Researcher: The target is a putative phosphoadenosine phosphosulfate reductase from Comamonadaceae, possibly just one domain of it: MTANPVCDVVRAATNHDKALLSFSCGKDSWAAWLSARDHFDFTPYYLYLVPGLEFVEEYLQYAEKVLGKRIVRLPHPSFYRWMNQAIFQVPERLRIIEAVGWPDYDYDDMRGAVIEDCGLPDDVWTATGVRAADSPMRRASLIKNQGVNAKRRYFYPCWDWKKDKLLEELVRAGIKLPIDYKVFGRSFDGLDLRFLVKIREHFPRDYRTILDWFPLVDMEIARYEFAQRTGTARLAGQRQRA

The starting design is a 78-residue minibinder: SEPLKEFMRFLVRLIRRAKRPELDEKEKVALARVYRDVKAEVDSDDFSTEEFVDLLFQFLKQVAKVSTDSPRFAAALD

Here is the predicted structure of the unmutated complex.
Amino acid sequence: MTANPVCDVVRAATNHDKALLSFSCGKDSWAAWLSARDHFDFTPYYLYLVPGLEFVEEYLQYAEKVLGKRIVRLPHPSFYRWMNQAIFQVPERLRIIEAVGWPDYDYDDMRGAVIEDCGLPDDVWTATGVRAADSPMRRASLIKNQGVNAKRRYFYPCWDWKKDKLLEELVRAGIKLPIDYKVFGRSFDGLDLRFLVKIREHFPRDYRTILDWFPLVDMEIARYEFAQRTGTARLAGQRQRA
Amino acid sequence: SEPLKEFMRFLVRLIRRAKRPELDEKEKVALARVYRDVKAEVDSDDFSTEEFVDLLFQFLKQVAKVSTDSPRFAAALD
Repeated sequence: MTANPVCDVVRAATNHDKALLSFSCGKDSWAAWLSARDHFDFTPYYLYLVPGLEFVEEYLQYAEKVLGKRIVRLPHPSFYRWMNQAIFQVPERLRIIEAVGWPDYDYDDMRGAVIEDCGLPDDVWTATGVRAADSPMRRASLIKNQGVNAKRRYFYPCWDWKKDKLLEELVRAGIKLPIDYKVFGRSFDGLDLRFLVKIREHFPRDYRTILDWFPLVDMEIARYEFAQRTGTARLAGQRQRA
Repeated sequence: SEPLKEFMRFLVRLIRRAKRPELDEKEKVALARVYRDVKAEVDSDDFSTEEFVDLLFQFLKQVAKVSTDSPRFAAALD
């Protein structure tokens, strides 16, 4: 068992081996798993931006084979925000959304859903891949708390990993990262034009899925492309970020 | 279609757990019945995303009819 002081603190606090893993498919969430997998029976969960995207689901299926666990799929809070704000919605749907008032939810609701579905103890903690090397503000907080947030029951088992160690461990484990960087130049994290244009080009069935959820996305791209031809496009990026 | 079925289950859970003090026990039972009927329909078929989104909005319309917090759209939905 690889030593990890953060994991020891959590094990002592709960006296069991169950934990949640906030799994974003990115290198940092893999590092969280690699650093802590000897200490916990993890329940991984993924927050999807749009239900039913094939390119996302294909990677999740690969990740499930590597993790040896089913990844619980949950909607990202941004998806609810976009629906509540009726972003890119036709008038009939707008009226229904207004009448229902899409329920607010927070991390406690999401945690409660996973605990209930998987029969987990109420006191499970959540591991995330946050690292001090990512920002000075994160570093100060992580050092002060030694990778533990007892108030919120979060822990950061790879908080002291530098990028070189992270990449070495991914290579050693034979982990392949999602296609996002090759297609988007970065992780897929929103429904803005940089992602939508690339999805339309590279994943036409997934673009249709996005249109099924958000029908007026086509008009937004058309407005941007028209403005691009007339030299006004640099002011037209009107996307909700995840 | 499994991610869509998981989304439906999660949404219904959130609606049931939402702080809606205006719903009495009979209204909560009515919502639970609507969910079971829609879930049975969703579970019995393989839906395209377009068909699922249509079914989802039919479900939301039923939720709005049961809720007293949205009288404008409840009246419009009758």

Where do they meet?

Modeller: The binder's first helix lies across target Pro51, Pro75, Tyr80 and Trp102, with salt bridges to Arg70, Glu116 and Asp117. Its third helix covers target Met83, Ile96, Val100 and Trp213, and the following loop and helix reach target Glu98 and Ala99. All the structures and binding changes here are computed, not measured. Each mutant is compared with the baseline, the best design so far.

Researcher: Binder Ala18 only grazes target Pro103. True or false: Ala18Lys changes binding very little.

Modeller: False; predicted binding improves, and this mutant becomes the baseline. Lys18 packs against target Gly101 and hydrogen-bonds to its backbone. The longer side chain probably reaches a polar partner that alanine cannot, although binder Phe10 and Leu11 lose touch with target Tyr80.

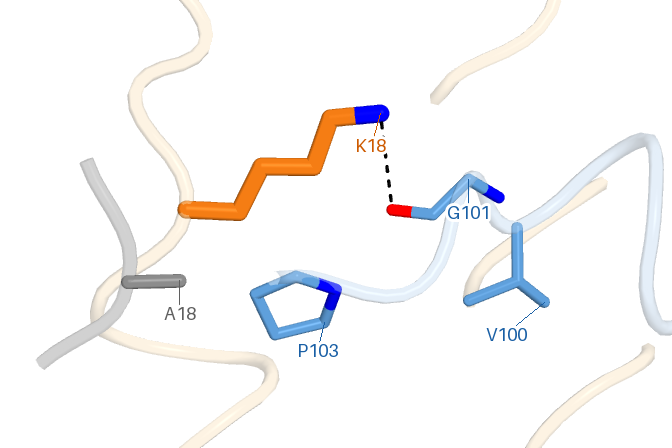
Ala18Lys near target Val100, Gly101 and Pro103, with the old side chain gray, the new one orange and target residues blue. Throughout, dashed lines are the polar contacts of just the one model drawn; some don't hold up in repeat predictions, and the text doesn't count them.

Researcher: Binder Leu56, in the third helix, rests on target Trp213. Can you tell me whether Leu56Phe improves or worsens binding?

Modeller: It is predicted to worsen it, so leucine stays. The ring touches target Trp102 as well as Trp213, but binder Arg13 and Arg17 lose salt bridges to target Glu116 and Asp109. In this setting, the extra bulk may disturb contacts elsewhere.

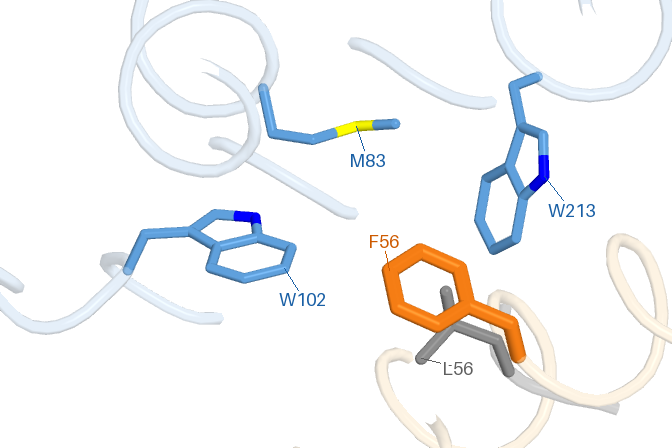
Leu56Phe with target Met83, Trp102 and Trp213.

Researcher: Binder Leu11 lies against target Trp102, while Val12 has no lasting contact. Predict the consequence of Leu11Ala with Val12Leu for target engagement.

Modeller: Probably much weaker engagement, so neither is kept. Ala11 still meets target Trp102, and Leu12 finds no partner. Shrinking a hydrophobic side chain at the interface could loosen the fit, but the two edits cannot be separated.

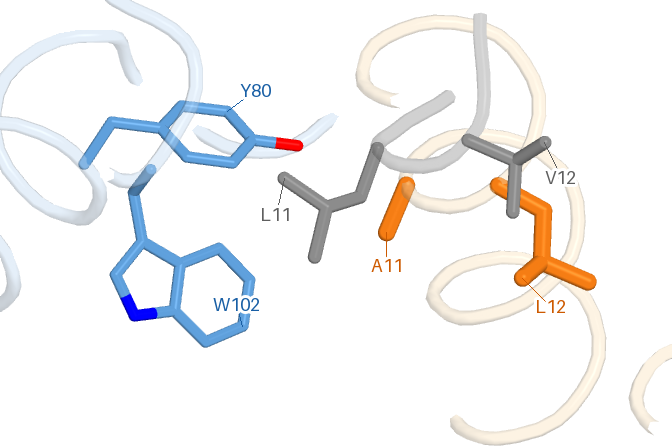
Leu11Ala and Val12Leu with target Tyr80 and Trp102.

Researcher: Binder Pro3, near the start of the first helix, brushes target Glu57 and Arg73. Following Pro3Gly, how does the binder compare with the baseline?

Modeller: It is predicted to bind far worse, and proline stays. Gly3 only skims target Tyr48. Glycine loosens a backbone that proline restrains, which may matter in this particular design, but the contacts don't explain so large a drop.

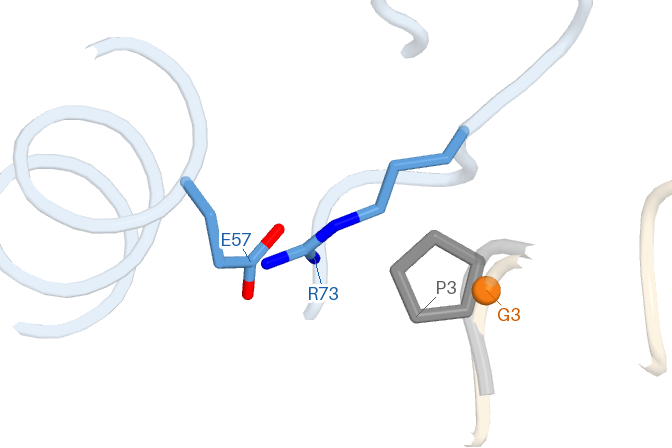
Pro3Gly with target Glu57 and Arg73.

Researcher: Binder Ala64, in the third helix, sits against target Ala99. True or false: Ala64Met makes little difference to binding.

Modeller: False; predicted binding deteriorates sharply, and the edit is dropped. No reliable bound arrangement emerges. Two alanines in contact imply a close approach, so there is probably no room for methionine.

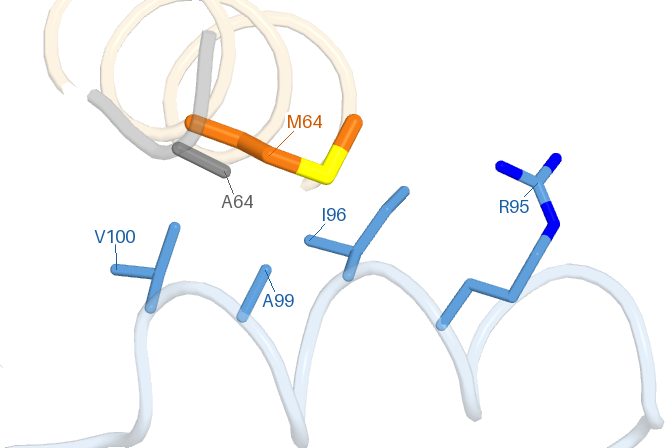
Ala64Met with target Arg95, Ile96, Ala99 and Val100.

Researcher: Binder Leu4 touches target Pro51, Leu56 touches target Trp213, and Ser70, in a loop, has no consistent partner. Do Leu4Glu, Leu56Phe and Ser70Asn together improve or worsen binding?

Modeller: They worsen it greatly in the prediction, and the baseline stands. The mutant cannot be placed on the target with confidence, so there are no contacts to interpret and no single edit to blame.

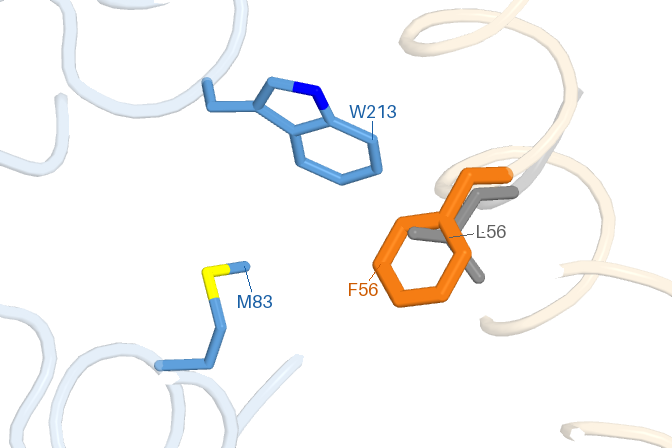
Leu56Phe with target Met83 and Trp213.

Researcher: Staying with binder Leu56 and its contact with target Trp213, predict the consequence of Leu56Pro.

Modeller: Probably far weaker engagement, with no dependable placement, so it is discarded. Proline lacks the backbone hydrogen that a helix needs, and it likely distorts the third helix, which presents much of the binder's hydrophobic face.

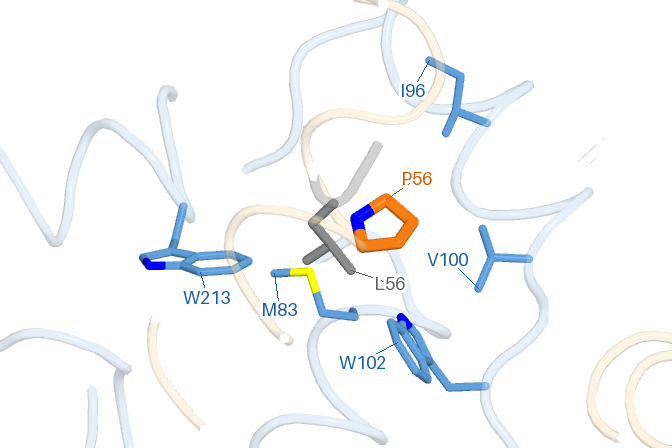
Leu56Pro with target Met83, Ile96, Val100, Trp102 and Trp213.

Researcher: Binder Leu4 lies on target Pro51, while Lys19 and Asp69 make no regular contact. Following Leu4Glu, Lys19Met and Asp69Lys, how does the binder compare?

Modeller: It is predicted to bind better, and all three enter the baseline. Glu4 keeps the contact with target Pro51, Met19 lightly touches target Val100, Gly101 and Pro103, and Lys69 stays free. Binder Lys18 also gains a hydrogen bond to the backbone of target Asp104. Methionine may suit that largely nonpolar patch better than lysine, but the credit belongs to the group.

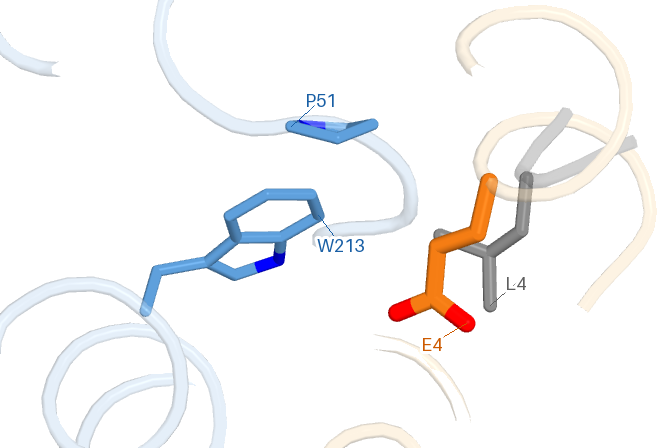
Leu4Glu with target Pro51 and Trp213.

Researcher: Binder Leu11 contacts target Trp102, Thr49 meets target Thr209 and Asp212, and Val53 meets target Trp213. True or false: Leu11Ala, Thr49Phe and Val53Tyr leave binding much as it is.

Modeller: False; predicted binding deteriorates severely, and none is kept. The complex has no trustworthy arrangement. Two aromatic rings may crowd the target helix carrying Trp213, although Leu11Ala has already featured in a large loss and could contribute.

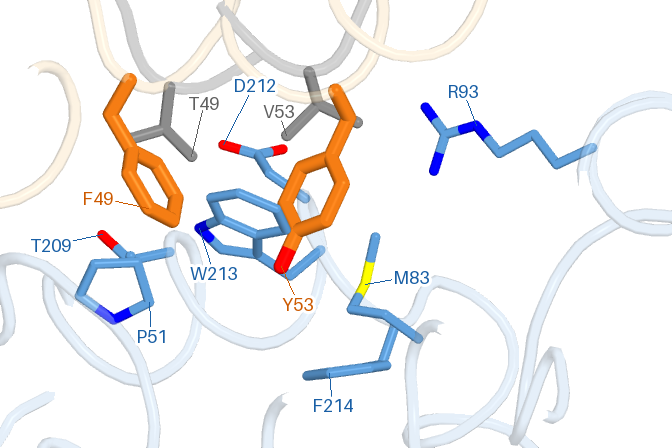
Val53Tyr and Thr49Phe laid onto the baseline's pose, near target Thr209, Asp212 and Trp213.

Researcher: Binder Arg13 forms a salt bridge with target Asp117. Does Arg13Lys improve or worsen binding?

Modeller: Neither; it looks neutral in the prediction, so arginine stays. Lys13 keeps the bridge, and binder Arg17 gains one to target Glu116. Either positive side chain seems to serve this acidic patch.

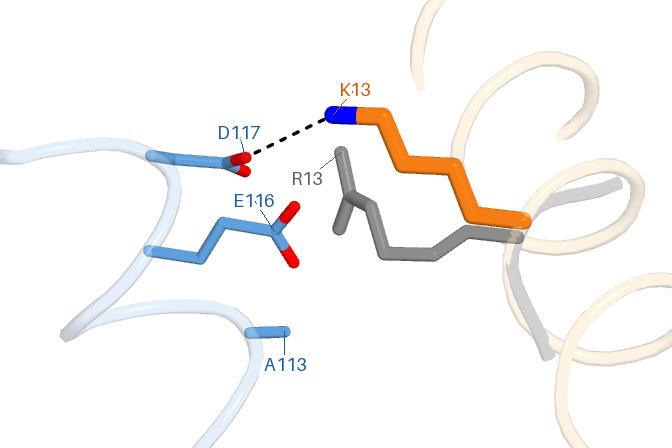
Arg13Lys with target Ala113, Glu116 and Asp117.

Researcher: Binder Asp45 and Ser70, both in loops, have no settled contacts, and Phe73, in the fourth helix, grazes target Ala99. Predict the consequence of Asp45Lys, Ser70Asn and Phe73Lys.

Modeller: Probably stronger engagement, and all three are carried forward. Asn70 rests on target Ala99 and hydrogen-bonds to its backbone, Lys73 lies along target Glu98 and Ala99, and Lys45 stays out of contact. An amide suits exposed backbone at a helix end, and lysine suits an acidic neighbor, but no edit's share is isolated.

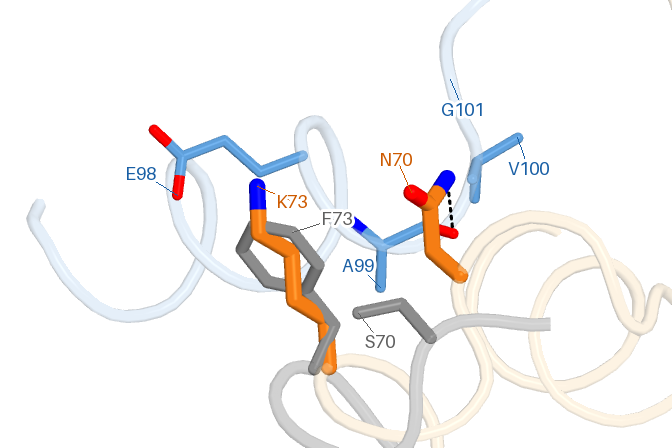
Ser70Asn and Phe73Lys with target Glu98, Ala99, Val100 and Gly101.

Researcher: Binder Glu2 brushes target Arg70. Binder Glu6 packs against target Val72 and Arg73, hydrogen-bonding to the latter's backbone, and binder Asn70 holds target Ala99. Following Glu2Asp, Glu6Leu and Asn70Lys, how does the binder compare?

Modeller: It is predicted to bind worse, so the baseline holds. The binder shifts on the target. Asp2 still brushes target Arg70, Leu6 hardly reaches target Arg73, and Lys70 has no stable partner. Losing hydrogen bonds at separate edges of the site plausibly lets it slip.

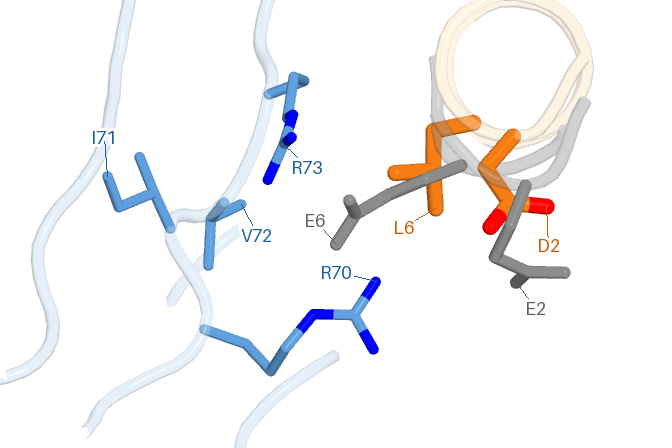
Glu6Leu and Glu2Asp with target Arg70, Ile71, Val72 and Arg73.

Researcher: Binder Glu22 has no persistent contact, Lys73 lies on target Glu98 and Ala99, and Ala74 skims target Ala99. True or false: Glu22Ser, Lys73Leu and Ala74Val change binding very little.

Modeller: True, as predicted, and they are not adopted. Ser22 stays free, while Leu73 and Val74 touch what their predecessors did. That suggests binder position 73 can work through its hydrocarbon portion, without needing a charge.

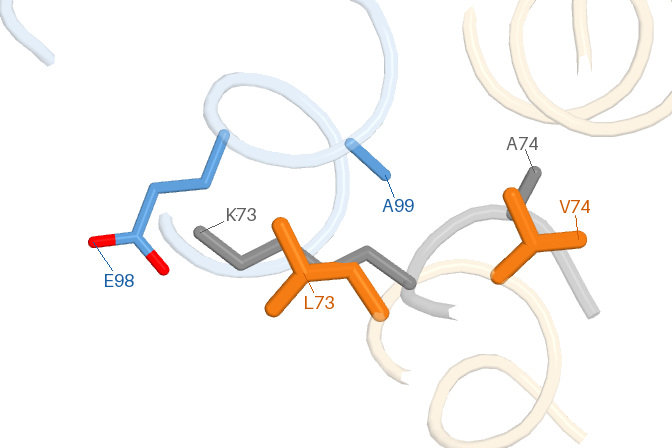
Lys73Leu and Ala74Val with target Glu98 and Ala99.

Researcher: Binder Pro3 now rests on target Glu57 and Arg73, and Leu56 on target Trp213. Can you tell me whether Pro3Gly with Leu56Phe improves or worsens binding?

Modeller: The pair is predicted to improve it and joins the baseline. Gly3 keeps only faint contact, while Phe56 spans target Met83 and Trp213. Binder Met8 also gains target Trp213, and binder Leu60 gains target Ile96. Each edit lost alone on an earlier baseline, so their pairing or the intervening edits may let the ring settle differently.

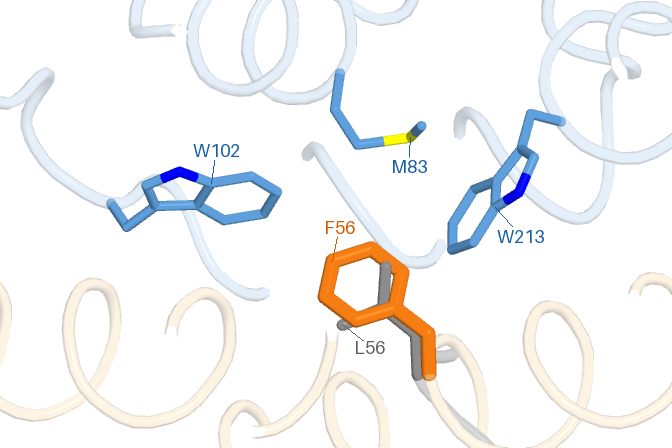
Leu56Phe with target Met83, Trp102 and Trp213.

Researcher: Binder Gly3 skims target Glu57 and Arg73, Leu14 packs against target Pro75, Tyr105 and Asp109, and Ser67 has no fixed partner. Predict the consequence of Gly3Pro, Leu14Phe and Ser67Thr.

Modeller: Probably much weaker engagement, so all are dropped. Pro3 meets target Gly52 and Glu57, and Thr67 grazes target Ala99 and Val100. Phe14 leaves target Pro75 and spreads onto Tyr80, Pro103 and Asp104, while binder Glu6 loses its hydrogen bond to target Arg73. The ring or the proline may displace the first helix; added contact need not mean a better fit.

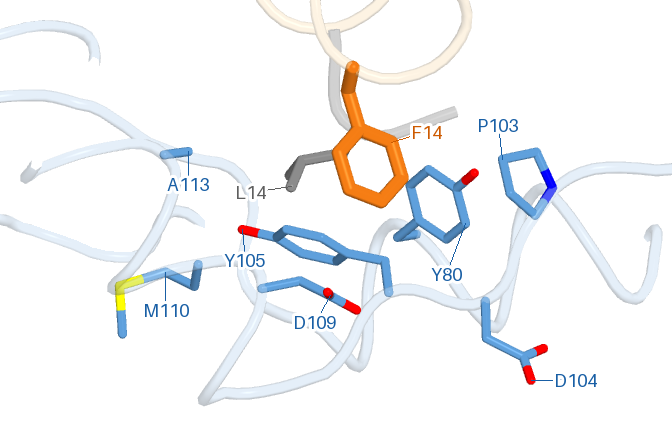
Leu14Phe with target Tyr80, Pro103, Asp104, Tyr105 and Asp109.

Researcher: Binder Glu6 now pairs with target Arg70, besides holding Val72 and Arg73. Binder Phe10 nestles among target Val72, Leu74, Pro75, Ala113, Val114 and Asp117, and binder Leu11 covers target Pro75, Phe79 and Tyr80. Following Glu6Ala, Phe10Ala and Leu11Ala, how does the binder compare?

Modeller: It is predicted to bind worse, and the baseline is unchanged. Ala6 hardly touches target Arg73, Ala10 retains only target Leu74, and Ala11 makes a backbone hydrogen bond to target Tyr80. The loss probably reflects some mix of missing polar contacts and thinner hydrophobic packing.

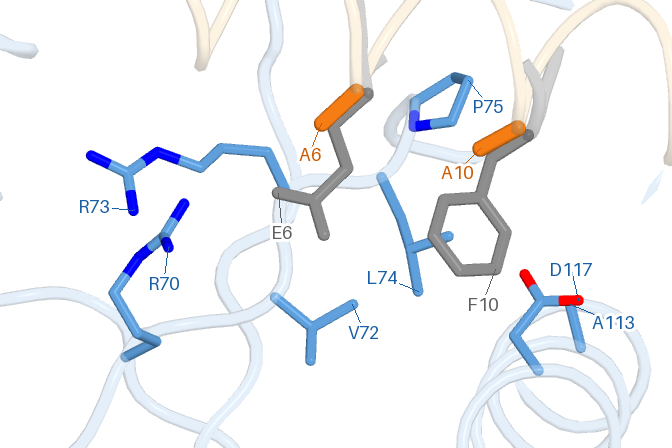
Phe10Ala and Glu6Ala with target Arg70, Val72, Arg73, Leu74, Pro75 and Ala113.

Researcher: Take binder Glu6 alone, with its links to target Arg70, Val72 and Arg73. True or false: Glu6Ala changes binding very little.

Modeller: False; predicted binding deteriorates, so glutamate stays. The salt bridge and hydrogen bond vanish, and binder Arg13 loses its hydrogen bond to the backbone of target Ala113. Glu6 likely anchors the helix to this target strand. Since this edit hurts alone, the previous loss cannot simply be assigned to Phe10Ala or Leu11Ala.

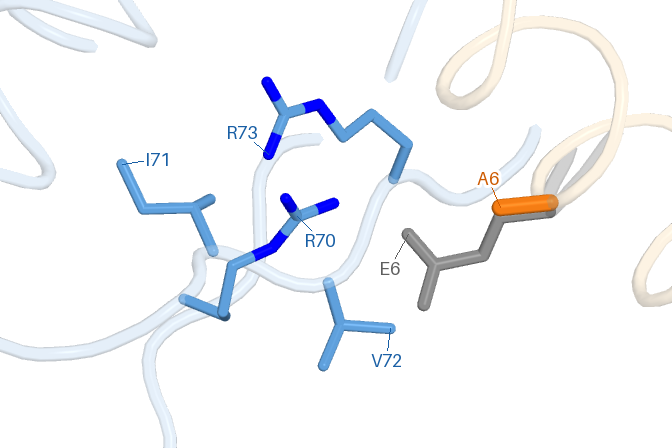
Glu6Ala with target Arg70, Ile71, Val72 and Arg73.

Researcher: Binder Phe52, in the third helix, just reaches target Trp213. Does Phe52Tyr improve or worsen binding?

Modeller: Neither; the prediction looks neutral, and phenylalanine stays. Tyr52 has no lasting target contact, so this position probably contributes little directly.

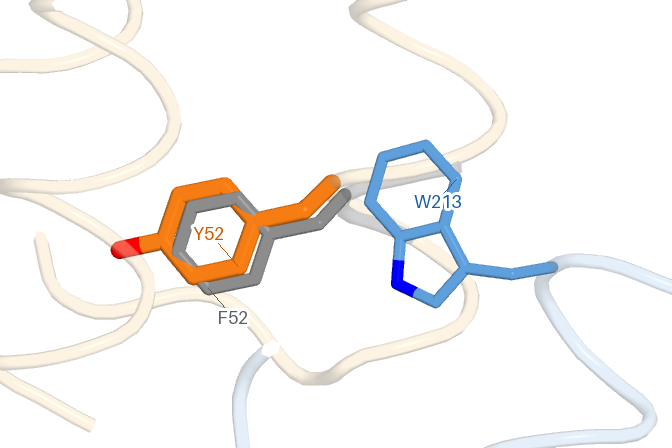
Phe52Tyr with target Trp213.

Researcher: Which design comes out best overall?

Modeller: The baseline carrying Pro3Gly, Leu4Glu, Ala18Lys, Lys19Met, Asp45Lys, Leu56Phe, Asp69Lys, Ser70Asn and Phe73Lys. It is predicted to bind far better than the starting design, with a confidently modelled interface: SEGEKEFMRFLVRLIRRKMRPELDEKEKVALARVYRDVKAEVDSKDFSTEEFVDLFFQFLKQVAKVSTKNPRKAAALD

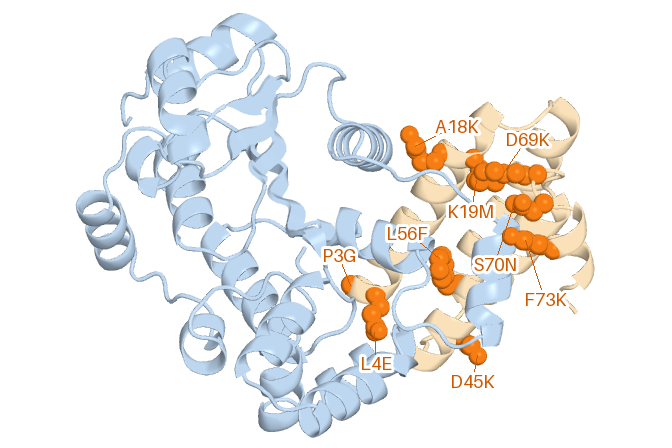
The whole final complex, with the target pale blue, the binder pale orange and side chains that differ from the start as orange spheres.

Researcher: What does this target want from a binder?

Modeller: The predictions favor two hydrophobic helical faces with polar anchors around them. Binder Phe7, Phe10, Leu11 and Leu14 cover the surface around target Pro75, while binder Val53, Phe56, Phe57 and Leu60 cover target Trp213, Met83, Ile96 and Val100. Much of that rests on modelled contacts rather than single edits.

At the edges, they favor glutamate at binder position 6, facing target Arg70, and lysine at 18, which ends up paired with target Asp109. Either arginine or lysine at 13 suits target Asp117. Asparagine at binder position 70 fits the backbone of target Ala99, though it helped only within a group.

They disfavor bulk at binder position 64, proline at 56 and removal of the Glu6 side chain. Larger rings at 14, 49 and 53 and alanine at 11 are suspect, but appeared only alongside other edits. Gly3 and Phe56 are favored only together and in the later design, so neither should be assumed to help in another setting.